Reading a nanobody interface with a SnoaL-like protein

The target is a SnoaL-like domain-containing protein from the FCB group of bacteria: MTANENIAHAWITAFNSRELEQLLDLYADDAQHYSPKLKDRQPETQGLIKGRNALREWWRGAYDRLPSLQYVLDTVTANADRVFIEYTRRVDGEPDMLVAEVYDIKDGKIVFSRVYHG

The starting binder is a nanobody: QLQLQESGPGLVKPSETLSLTCTVSGGSITHSLYNWSWIRQPPGKGLEWIGYILANTYTDYNPSLKNRVTISVDTSKNQFSLKLSSVTAADTAVYYCARLGLISLEIESRGQGTLVTVSS

Predicted starting complex, target first:
Amino acid sequence: MTANENIAHAWITAFNSRELEQLLDLYADDAQHYSPKLKDRQPETQGLIKGRNALREWWRGAYDRLPSLQYVLDTVTANADRVFIEYTRRVDGEPDMLVAEVYDIKDGKIVFSRVYHG
Amino acid sequence: QLQLQESGPGLVKPSETLSLTCTVSGGSITHSLYNWSWIRQPPGKGLEWIGYILANTYTDYNPSLKNRVTISVDTSKNQFSLKLSSVTAADTAVYYCARLGLISLEIESRGQGTLVTVSS
């Protein structure tokens, strides 16, 4: 078990508790994030955003639109450069969604996170 | 300034449960980026990591101690605790609570330590 997997536990906890600044502290200042949901809601991005300010606005918007949104961590796999997590996305009134997310790690920070839906 | 203070009995009888509490001031134990850890130093030996709790929920324990160790959090008191069951004389040590870095696992802050002796 590597220390990099701790990023996954911190990420899920910070996200679920709405501790947005703690969540952003896991990321490099110019980190990138890809999500199919981002692609759906902001097609001009093609699902990709960059920088903490863009990430902040994206997740604040998600919290506002989906007050019951919660992630339930299933499995974490990590090596020195990368963390791969599987989790269940839960929103009241919607079917559960299986999600995978990959985090590229550099100097103890997430530099690129990518979401995949099952 | 972050401060950690160990408390608990200094003497525990063999086969009983060693129970210690760490009171944290100058910072919140619910912060998701920190590992709250117990470490011990047996007489004449180096530091031995016992385990940590991250984000109030995720625990990771030293495999040699795993079946006897519980680390838990009391968020209302800003405290975390160690229970080590079925102690023997080998568990005599100075016990420290500490905050470790999220990934590095290096000691960022540590208490002064408390000696726990296991003796009849």

The site is mostly helical and lies near the target's N-terminus. The nanobody's CDR1 loop meets target Thr13, Gln22 and Leu26, while CDR2 runs along target Glu5, Asn6, His9 and Thr13. CDR3 covers target Ala3, Asn6, Ile7, Ala10 and Gly108. Numbering is sequential along each chain, with no antibody scheme applied, and residues belong to the binder unless marked as the target's.

Each candidate is built from the best design so far, called the reference, and compared with it. All structures, gains and losses here are computed estimates, not measurements.

Problem: Does N35H/D60Y/I103V cost us anything in binding?

Solution: Yes, a great deal of predicted binding is lost. In the reference, Ile103 nestles against target Ala3, Ile7 and Gly108, while Asn35 and Asp60 only graze the surface. The candidate cannot be placed reliably on the target. Valine may be too short, but any of the changes could be responsible.

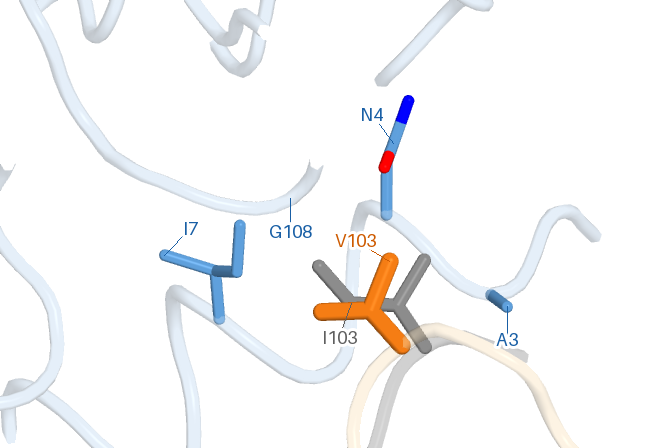
I103V overlaid on the reference pose, with the old side chain gray, the new one orange, and target Ala3, Asn4, Ile7 and Gly108 blue. Here and below, any dashes link polar atoms that lie close in one sampled model; the text goes by what most predictions agree on, which may be fewer bonds.

Problem: Would H31T/Y34H/Y52H hurt how this binder sticks?

Solution: Yes, it is predicted to hurt badly. His31 rests on target Gln22, Tyr52 hydrogen bonds to target Asn6, and Tyr34 has no steady partner. No dependable binding mode emerges once they change. Histidine may lack the reach of Tyr52, though that change is not isolated.

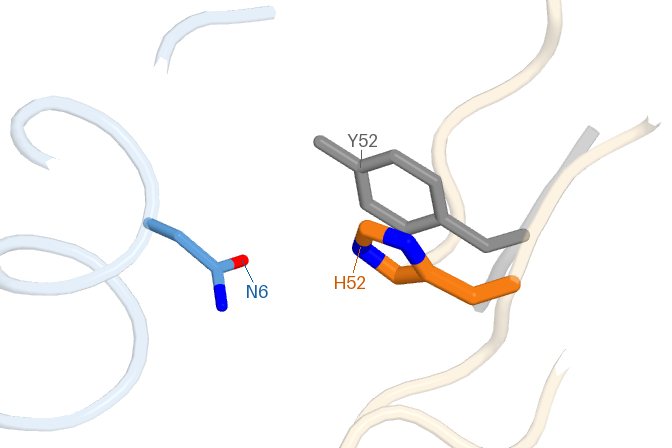
Y52H beside target Asn6.

Problem: What happens to binding if we go with Y58N?

Solution: Predicted binding gets much weaker. Tyr58 lies against target His9 and hydrogen bonds to target Glu5, whereas the asparagine candidate finds no convincing position. Asparagine can also form hydrogen bonds, so the missing ring is a plausible cause.

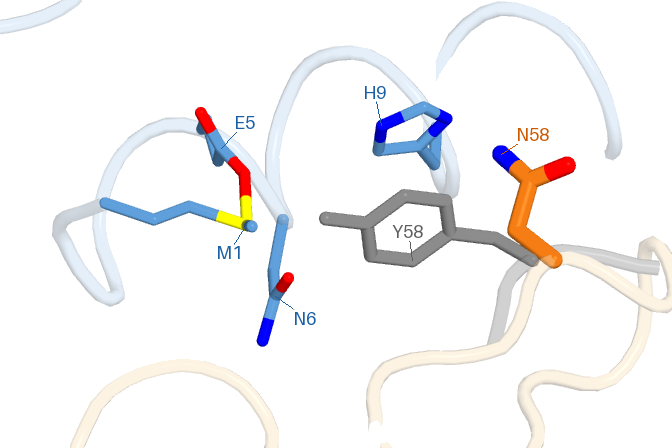
Y58N overlaid on the reference pose, with target Met1, Glu5, Asn6 and His9.

Problem: Is binding gained or reduced with H31D/S32M/L102V?

Solution: Sharply reduced, by prediction. His31 and Ser32 both meet target Gln22, the serine through backbone and side-chain hydrogen bonds, and Leu102 covers target Asn6 and Ala10. The new contacts are uncertain. Methionine cannot stand in for serine's hydroxyl, which may be part of the cost.

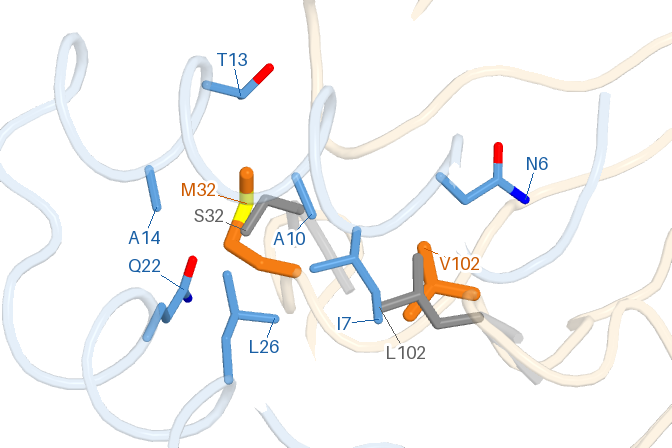
S32M and L102V among target residues including Asn6, Ala10, Thr13 and Gln22.

Problem: Does the H31L candidate retain less affinity than the reference?

Solution: Yes, it is expected to retain far less. His31 leans on target Gln22, and with leucine the complex is no longer well defined. A flat, polar ring may suit the glutamine's amide better than a branched hydrocarbon does.

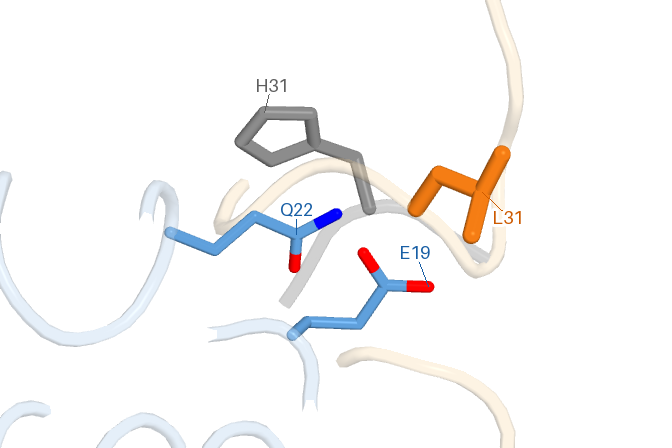
H31L overlaid on the reference pose, near target Glu19 and Gln22.

Problem: Does A55Y cost us any binding?

Solution: Yes, the computed loss is large. Ala55 sets its methyl group against target Thr13, and the tyrosine candidate has no reliable placement. The backbone probably comes too close to the helix here to leave room for a large ring.

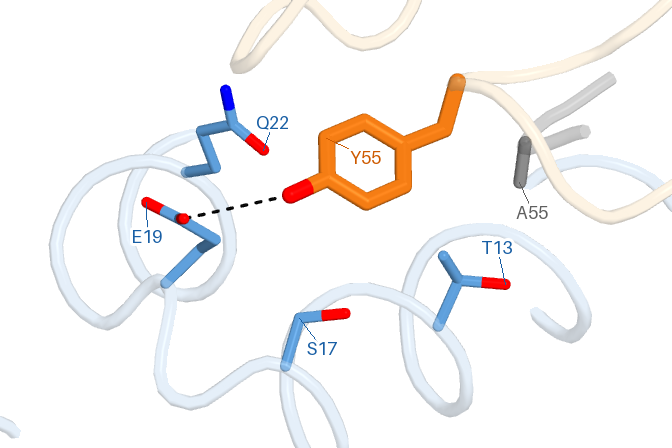
A55Y with target Thr13, Ser17, Glu19 and Gln22.

Problem: Would H31R hurt the binder's hold on the target?

Solution: Yes, it is predicted to hurt severely. The contact between His31 and target Gln22 gives way to an unresolved interface. Since long, charged arginine fares poorly as leucine does, polarity alone seems insufficient, and histidine's compact shape may matter.

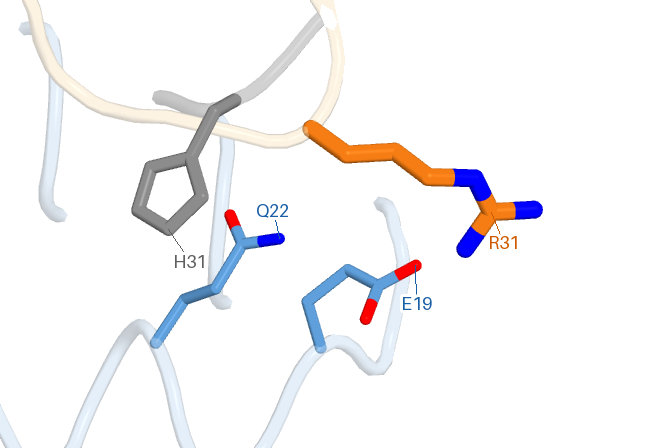
H31R overlaid on the reference pose, near target Glu19 and Gln22.

Problem: What happens to binding with L33F/N35A/Y52H?

Solution: Modelled binding falls steeply. Leu33 touches target Leu26, while Tyr52 and, faintly, Asn35 meet target Asn6. The candidate yields no trustworthy contacts to compare. Y52H again appears in a losing combination, which is suggestive but does not single it out.

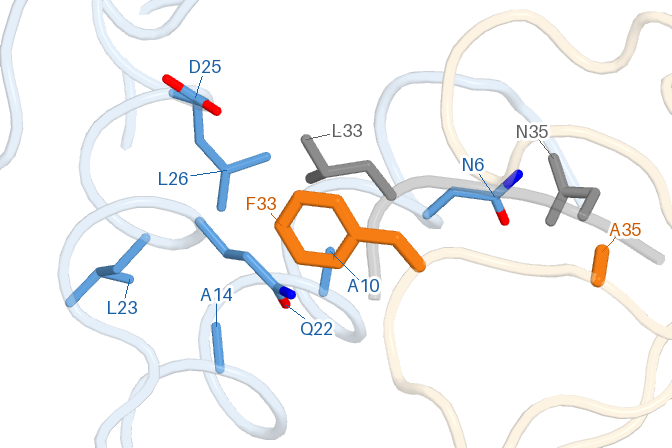
L33F and N35A with target residues including Asn6, Ala10, Gln22 and Leu26.

Problem: Is binding gained or reduced with L105D?

Solution: Greatly reduced, in the prediction. Leu105 sits against target Ala3, and with aspartate the nanobody has no settled position. An alanine methyl offers nothing to compensate a charged group for shedding water, so this spot probably needs a nonpolar side chain.

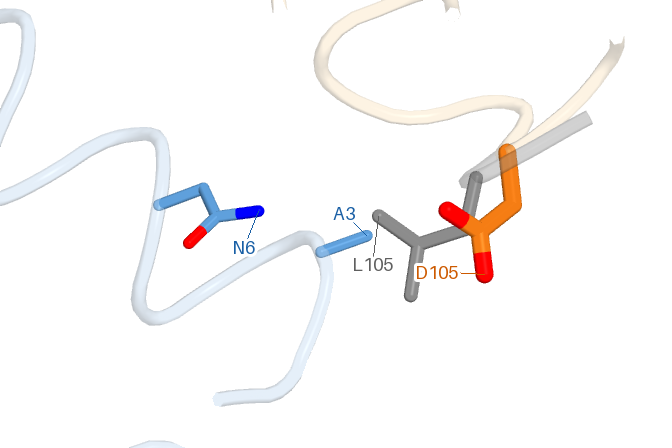
L105D beside target Ala3 and Asn6.

Problem: Does L33H/Y58H/L105M retain less affinity than the reference?

Solution: No, it is predicted to hold much more, and it becomes the reference. His33 keeps leucine's contact with target Leu26, adds target Asp25, and hydrogen bonds to the backbone of target Gln22. His58 keeps a ring against target His9 but gives up the bond to target Glu5. Met105 leaves target Ala3 and only brushes target Asn6.

Nearby, Leu54 reaches target His9 and the Ala55 backbone bonds to target Thr13, while Tyr52 lets go of target Asn6. With so much shifting together, no single change earns the credit.

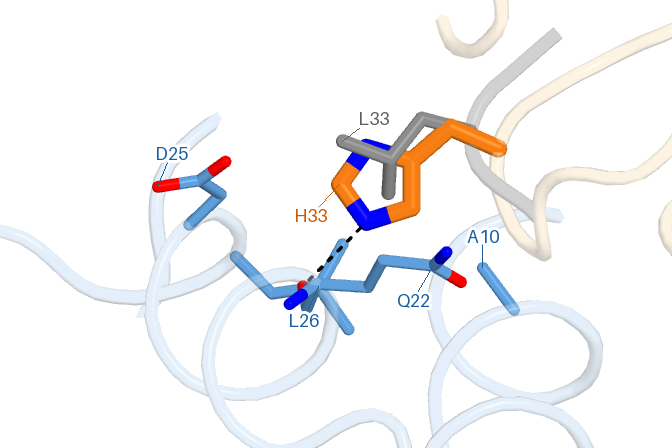
L33H with target Ala10, Gln22, Asp25 and Leu26.

Problem: Does S32D/L54I/L102I cost us anything in binding?

Solution: Yes, the predicted cost is heavy. Ser32 fits among target Ala10, Thr13 and Ala14 while bonding to target Gln22, and both leucines touch target Asn6. The candidate's placement is uncertain. A charge in that tight space could be to blame, as could isoleucine's branching near the backbone.

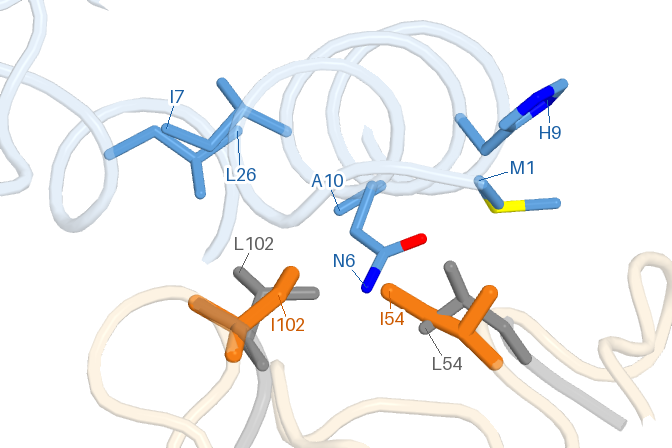
L102I and L54I with target residues including Asn6, Ile7, His9 and Ala10.

Problem: Would L54T/A55L/T57Q hurt how the nanobody sticks?

Solution: Yes, it is expected to hurt a lot. Leu54 covers target Asn6 and His9, Ala55 sits by target His9 and Thr13, and Thr57 skims that threonine. No clear arrangement replaces these contacts. Crowding at position 55 would agree with A55Y, although the other changes may contribute.

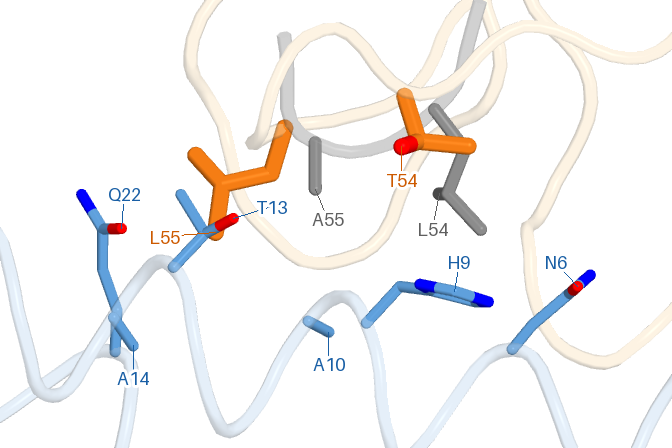
A55L and L54T overlaid on the reference pose, with target residues including Asn6, His9 and Thr13.

Problem: What happens if we go with H31Y/S32Q/T57D?

Solution: Computed binding gets far weaker. His31 and Ser32 hold target Gln22 in the reference, with Thr57 at the edge of target Thr13. The candidate does not settle convincingly. Two enlarged neighbors may crowd CDR1, but their effect cannot be separated from the added charge.

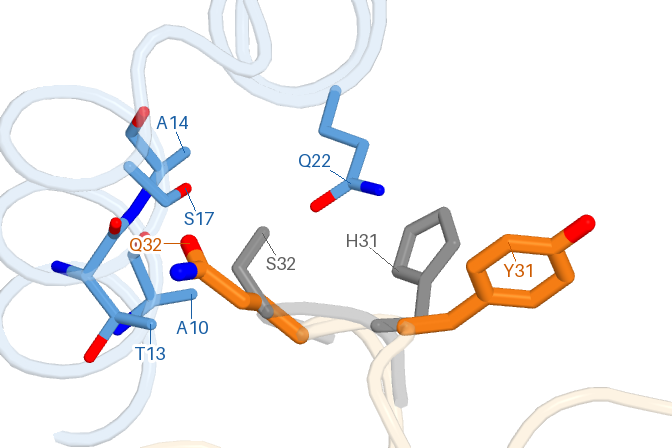
S32Q and H31Y overlaid on the reference pose, with target Ala10, Thr13, Ala14, Ser17 and Gln22.

Problem: Is binding gained or reduced with H33L/I103T/M105L?

Solution: Gained, by prediction, making this the reference. Leu33 gives up histidine's hydrogen bond but spreads across target Ala10, Gln22, Asp25 and Leu26. Thr103 keeps isoleucine's contacts with target Ala3 and Ile7 and adds target Asn4, perhaps because a small, partly polar side chain suits the start of the helix. Leu105 returns to target Ala3.

Tyr52 also regains target Asn6, while the extra contacts of Leu54 and Ala55 disappear, as does that of Ser32 with target Ala10. The changes share the credit, and with both leucines restored, only Y58H/I103T separates this design from the start.

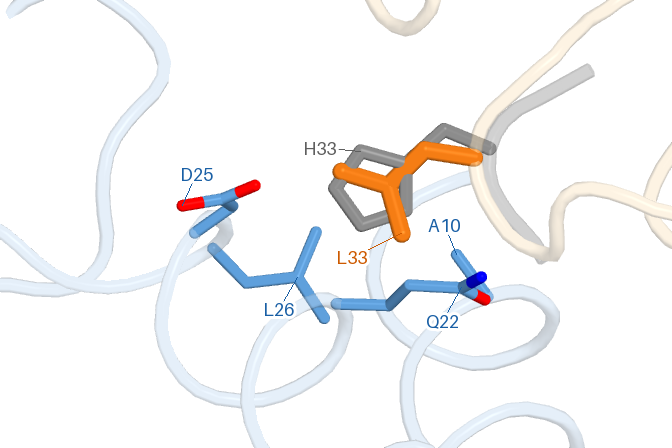
H33L with target Ala10, Gln22, Asp25 and Leu26.

Problem: Does Y52K/L102V/T103R retain less affinity than the reference?

Solution: Yes, far less is predicted. Tyr52 and the Leu102 backbone both hydrogen bond to target Asn6, with Thr103 tucked against target Ala3, Asn4 and Ile7. The new interface is undetermined. Two long, positive side chains may fit this compact patch poorly, though valine could also matter.

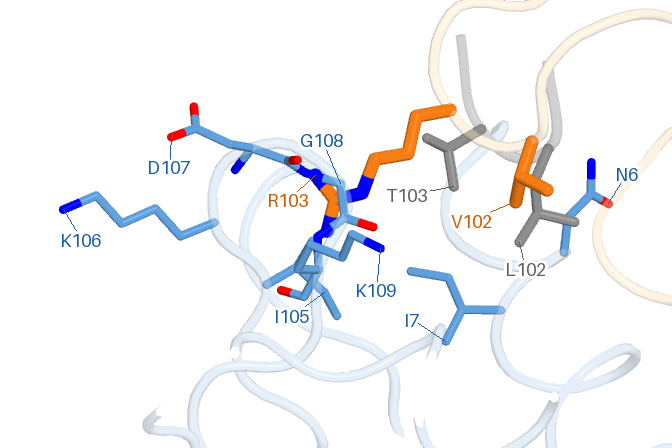
T103R and L102V overlaid on the reference pose, with target Asn6, Ile7 and Ile105 through Lys109.

Problem: Does N35V cost us any binding?

Solution: No, it gains predicted binding and is carried forward as the reference. Valine, like asparagine, makes only glancing contact with target Asn6. Asp60 now lies near target Glu5, a pairing of like charges that is normally unfavorable. The contacts do not explain this gain.

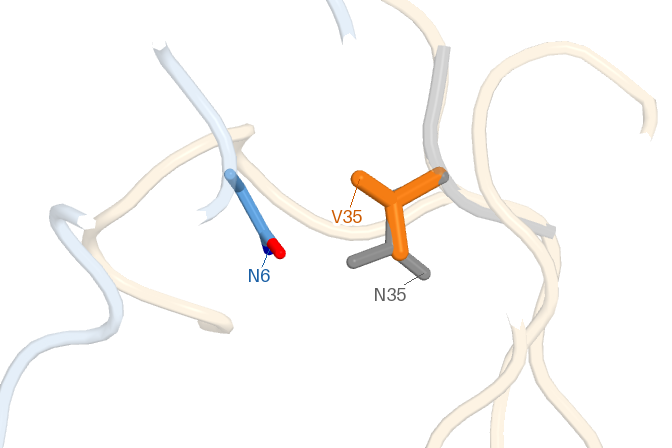
N35V beside target Asn6.

Problem: Would S32Y/A55H/T103G hurt the binder's grip?

Solution: Yes, the modelled damage is large. Ser32 and Ala55 lie close against target Thr13, and Thr103 has a backbone-to-backbone hydrogen bond with target Ala3. No credible complex emerges for the candidate. Rings may overfill the two small positions, while glycine removes a contacting side chain and may loosen CDR3.

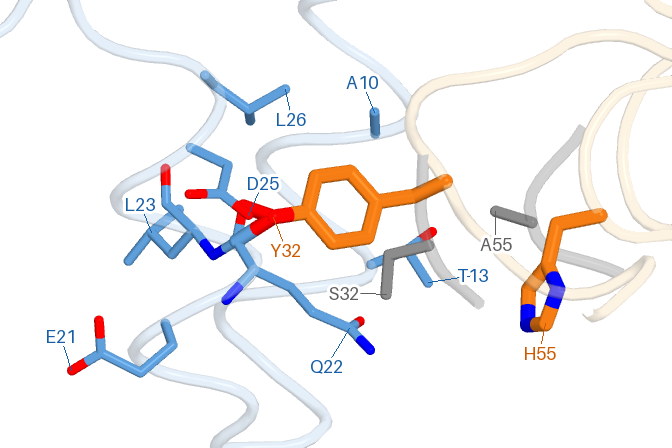
S32Y and A55H with target residues including Ala10, Thr13, Gln22 and Leu26.

Problem: What happens to binding if we go with L33K?

Solution: It is predicted to get weaker. Lys33 forms a salt bridge with target Asp25 but loses leucine's broad contact across target Ala10, Gln22, Asp25 and Leu26. The charge pair apparently does not repay the loss of cover over this partly hydrophobic patch, even though Ser32 picks up target Ala10 and Leu102 reaches target Ile7.

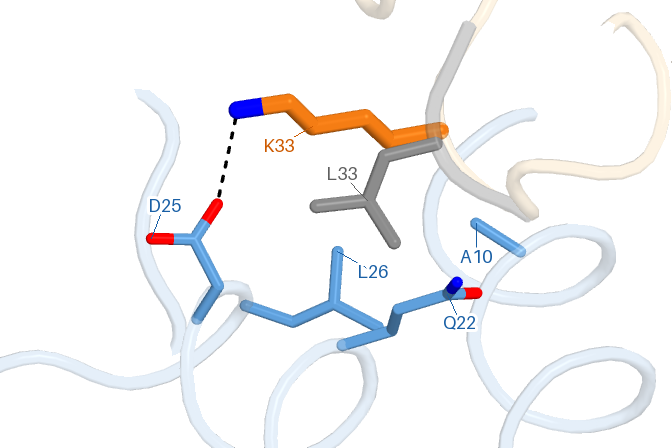
L33K with target Ala10, Gln22, Asp25 and Leu26.

Problem: Is binding gained or reduced with V35L/Y52H/H58Y?

Solution: Strongly reduced, as computed. Leu35 meets target Asn6 more fully than valine does, but His52 lacks tyrosine's hydrogen bond to that residue and only skims it. Tyr58 stays against target His9 without the hydrogen bond His58 makes there, and Thr103 loses its backbone bond to target Ala3. Asp60 trades the like charge of target Glu5 for contact with target Met1. The lost bonds plausibly outweigh the gains, though no one change can be blamed.

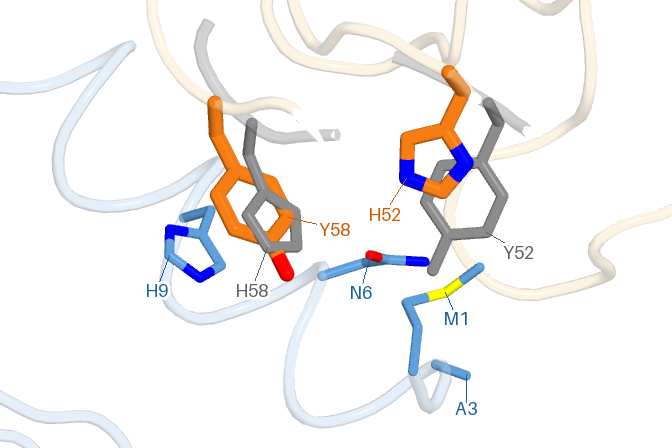
H58Y and Y52H with target Met1, Ala3, Asn6 and His9.

The best design of the series carries N35V/Y58H/I103T and ranks far above the start, with a confidently predicted interface: QLQLQESGPGLVKPSETLSLTCTVSGGSITHSLYVWSWIRQPPGKGLEWIGYILANTHTDYNPSLKNRVTISVDTSKNQFSLKLSSVTAADTAVYYCARLGLTSLEIESRGQGTLVTVSS

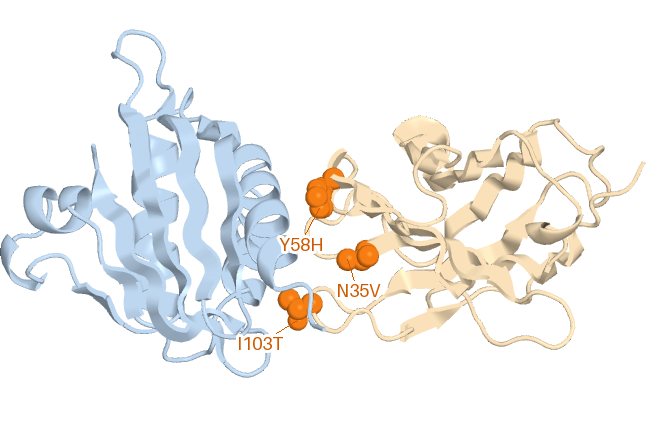
The whole final complex, with the target pale blue, the binder pale orange, and side chains that differ from the start as orange spheres.

For this target, the predictions favor a close fit along the helices, secured by hydrogen bonds to target Asn6 and Gln22. In CDR1 that means histidine at 31, a small hydrogen-bonding serine at 32, and leucine at 33 over the patch around target Leu26, where histidine is also accommodated. In CDR2 they favor a small alanine at 55 against target Thr13 and a ring at 58 against target His9, histidine in the best design.

Tyr52, Leu54 and Leu102 surround target Asn6 and look worth keeping, although they, like Ser32, are only changed in combinations. Around target Ala3, the favored pairing is a compact threonine at 103 and a nonpolar leucine at 105. Valine is preferred to asparagine at 35 despite making little contact.

The predictions argue against bulk at 55, leucine or arginine at 31, removing the ring at 58, a negative charge at 105, and trading the broad contact at 33 for a salt bridge.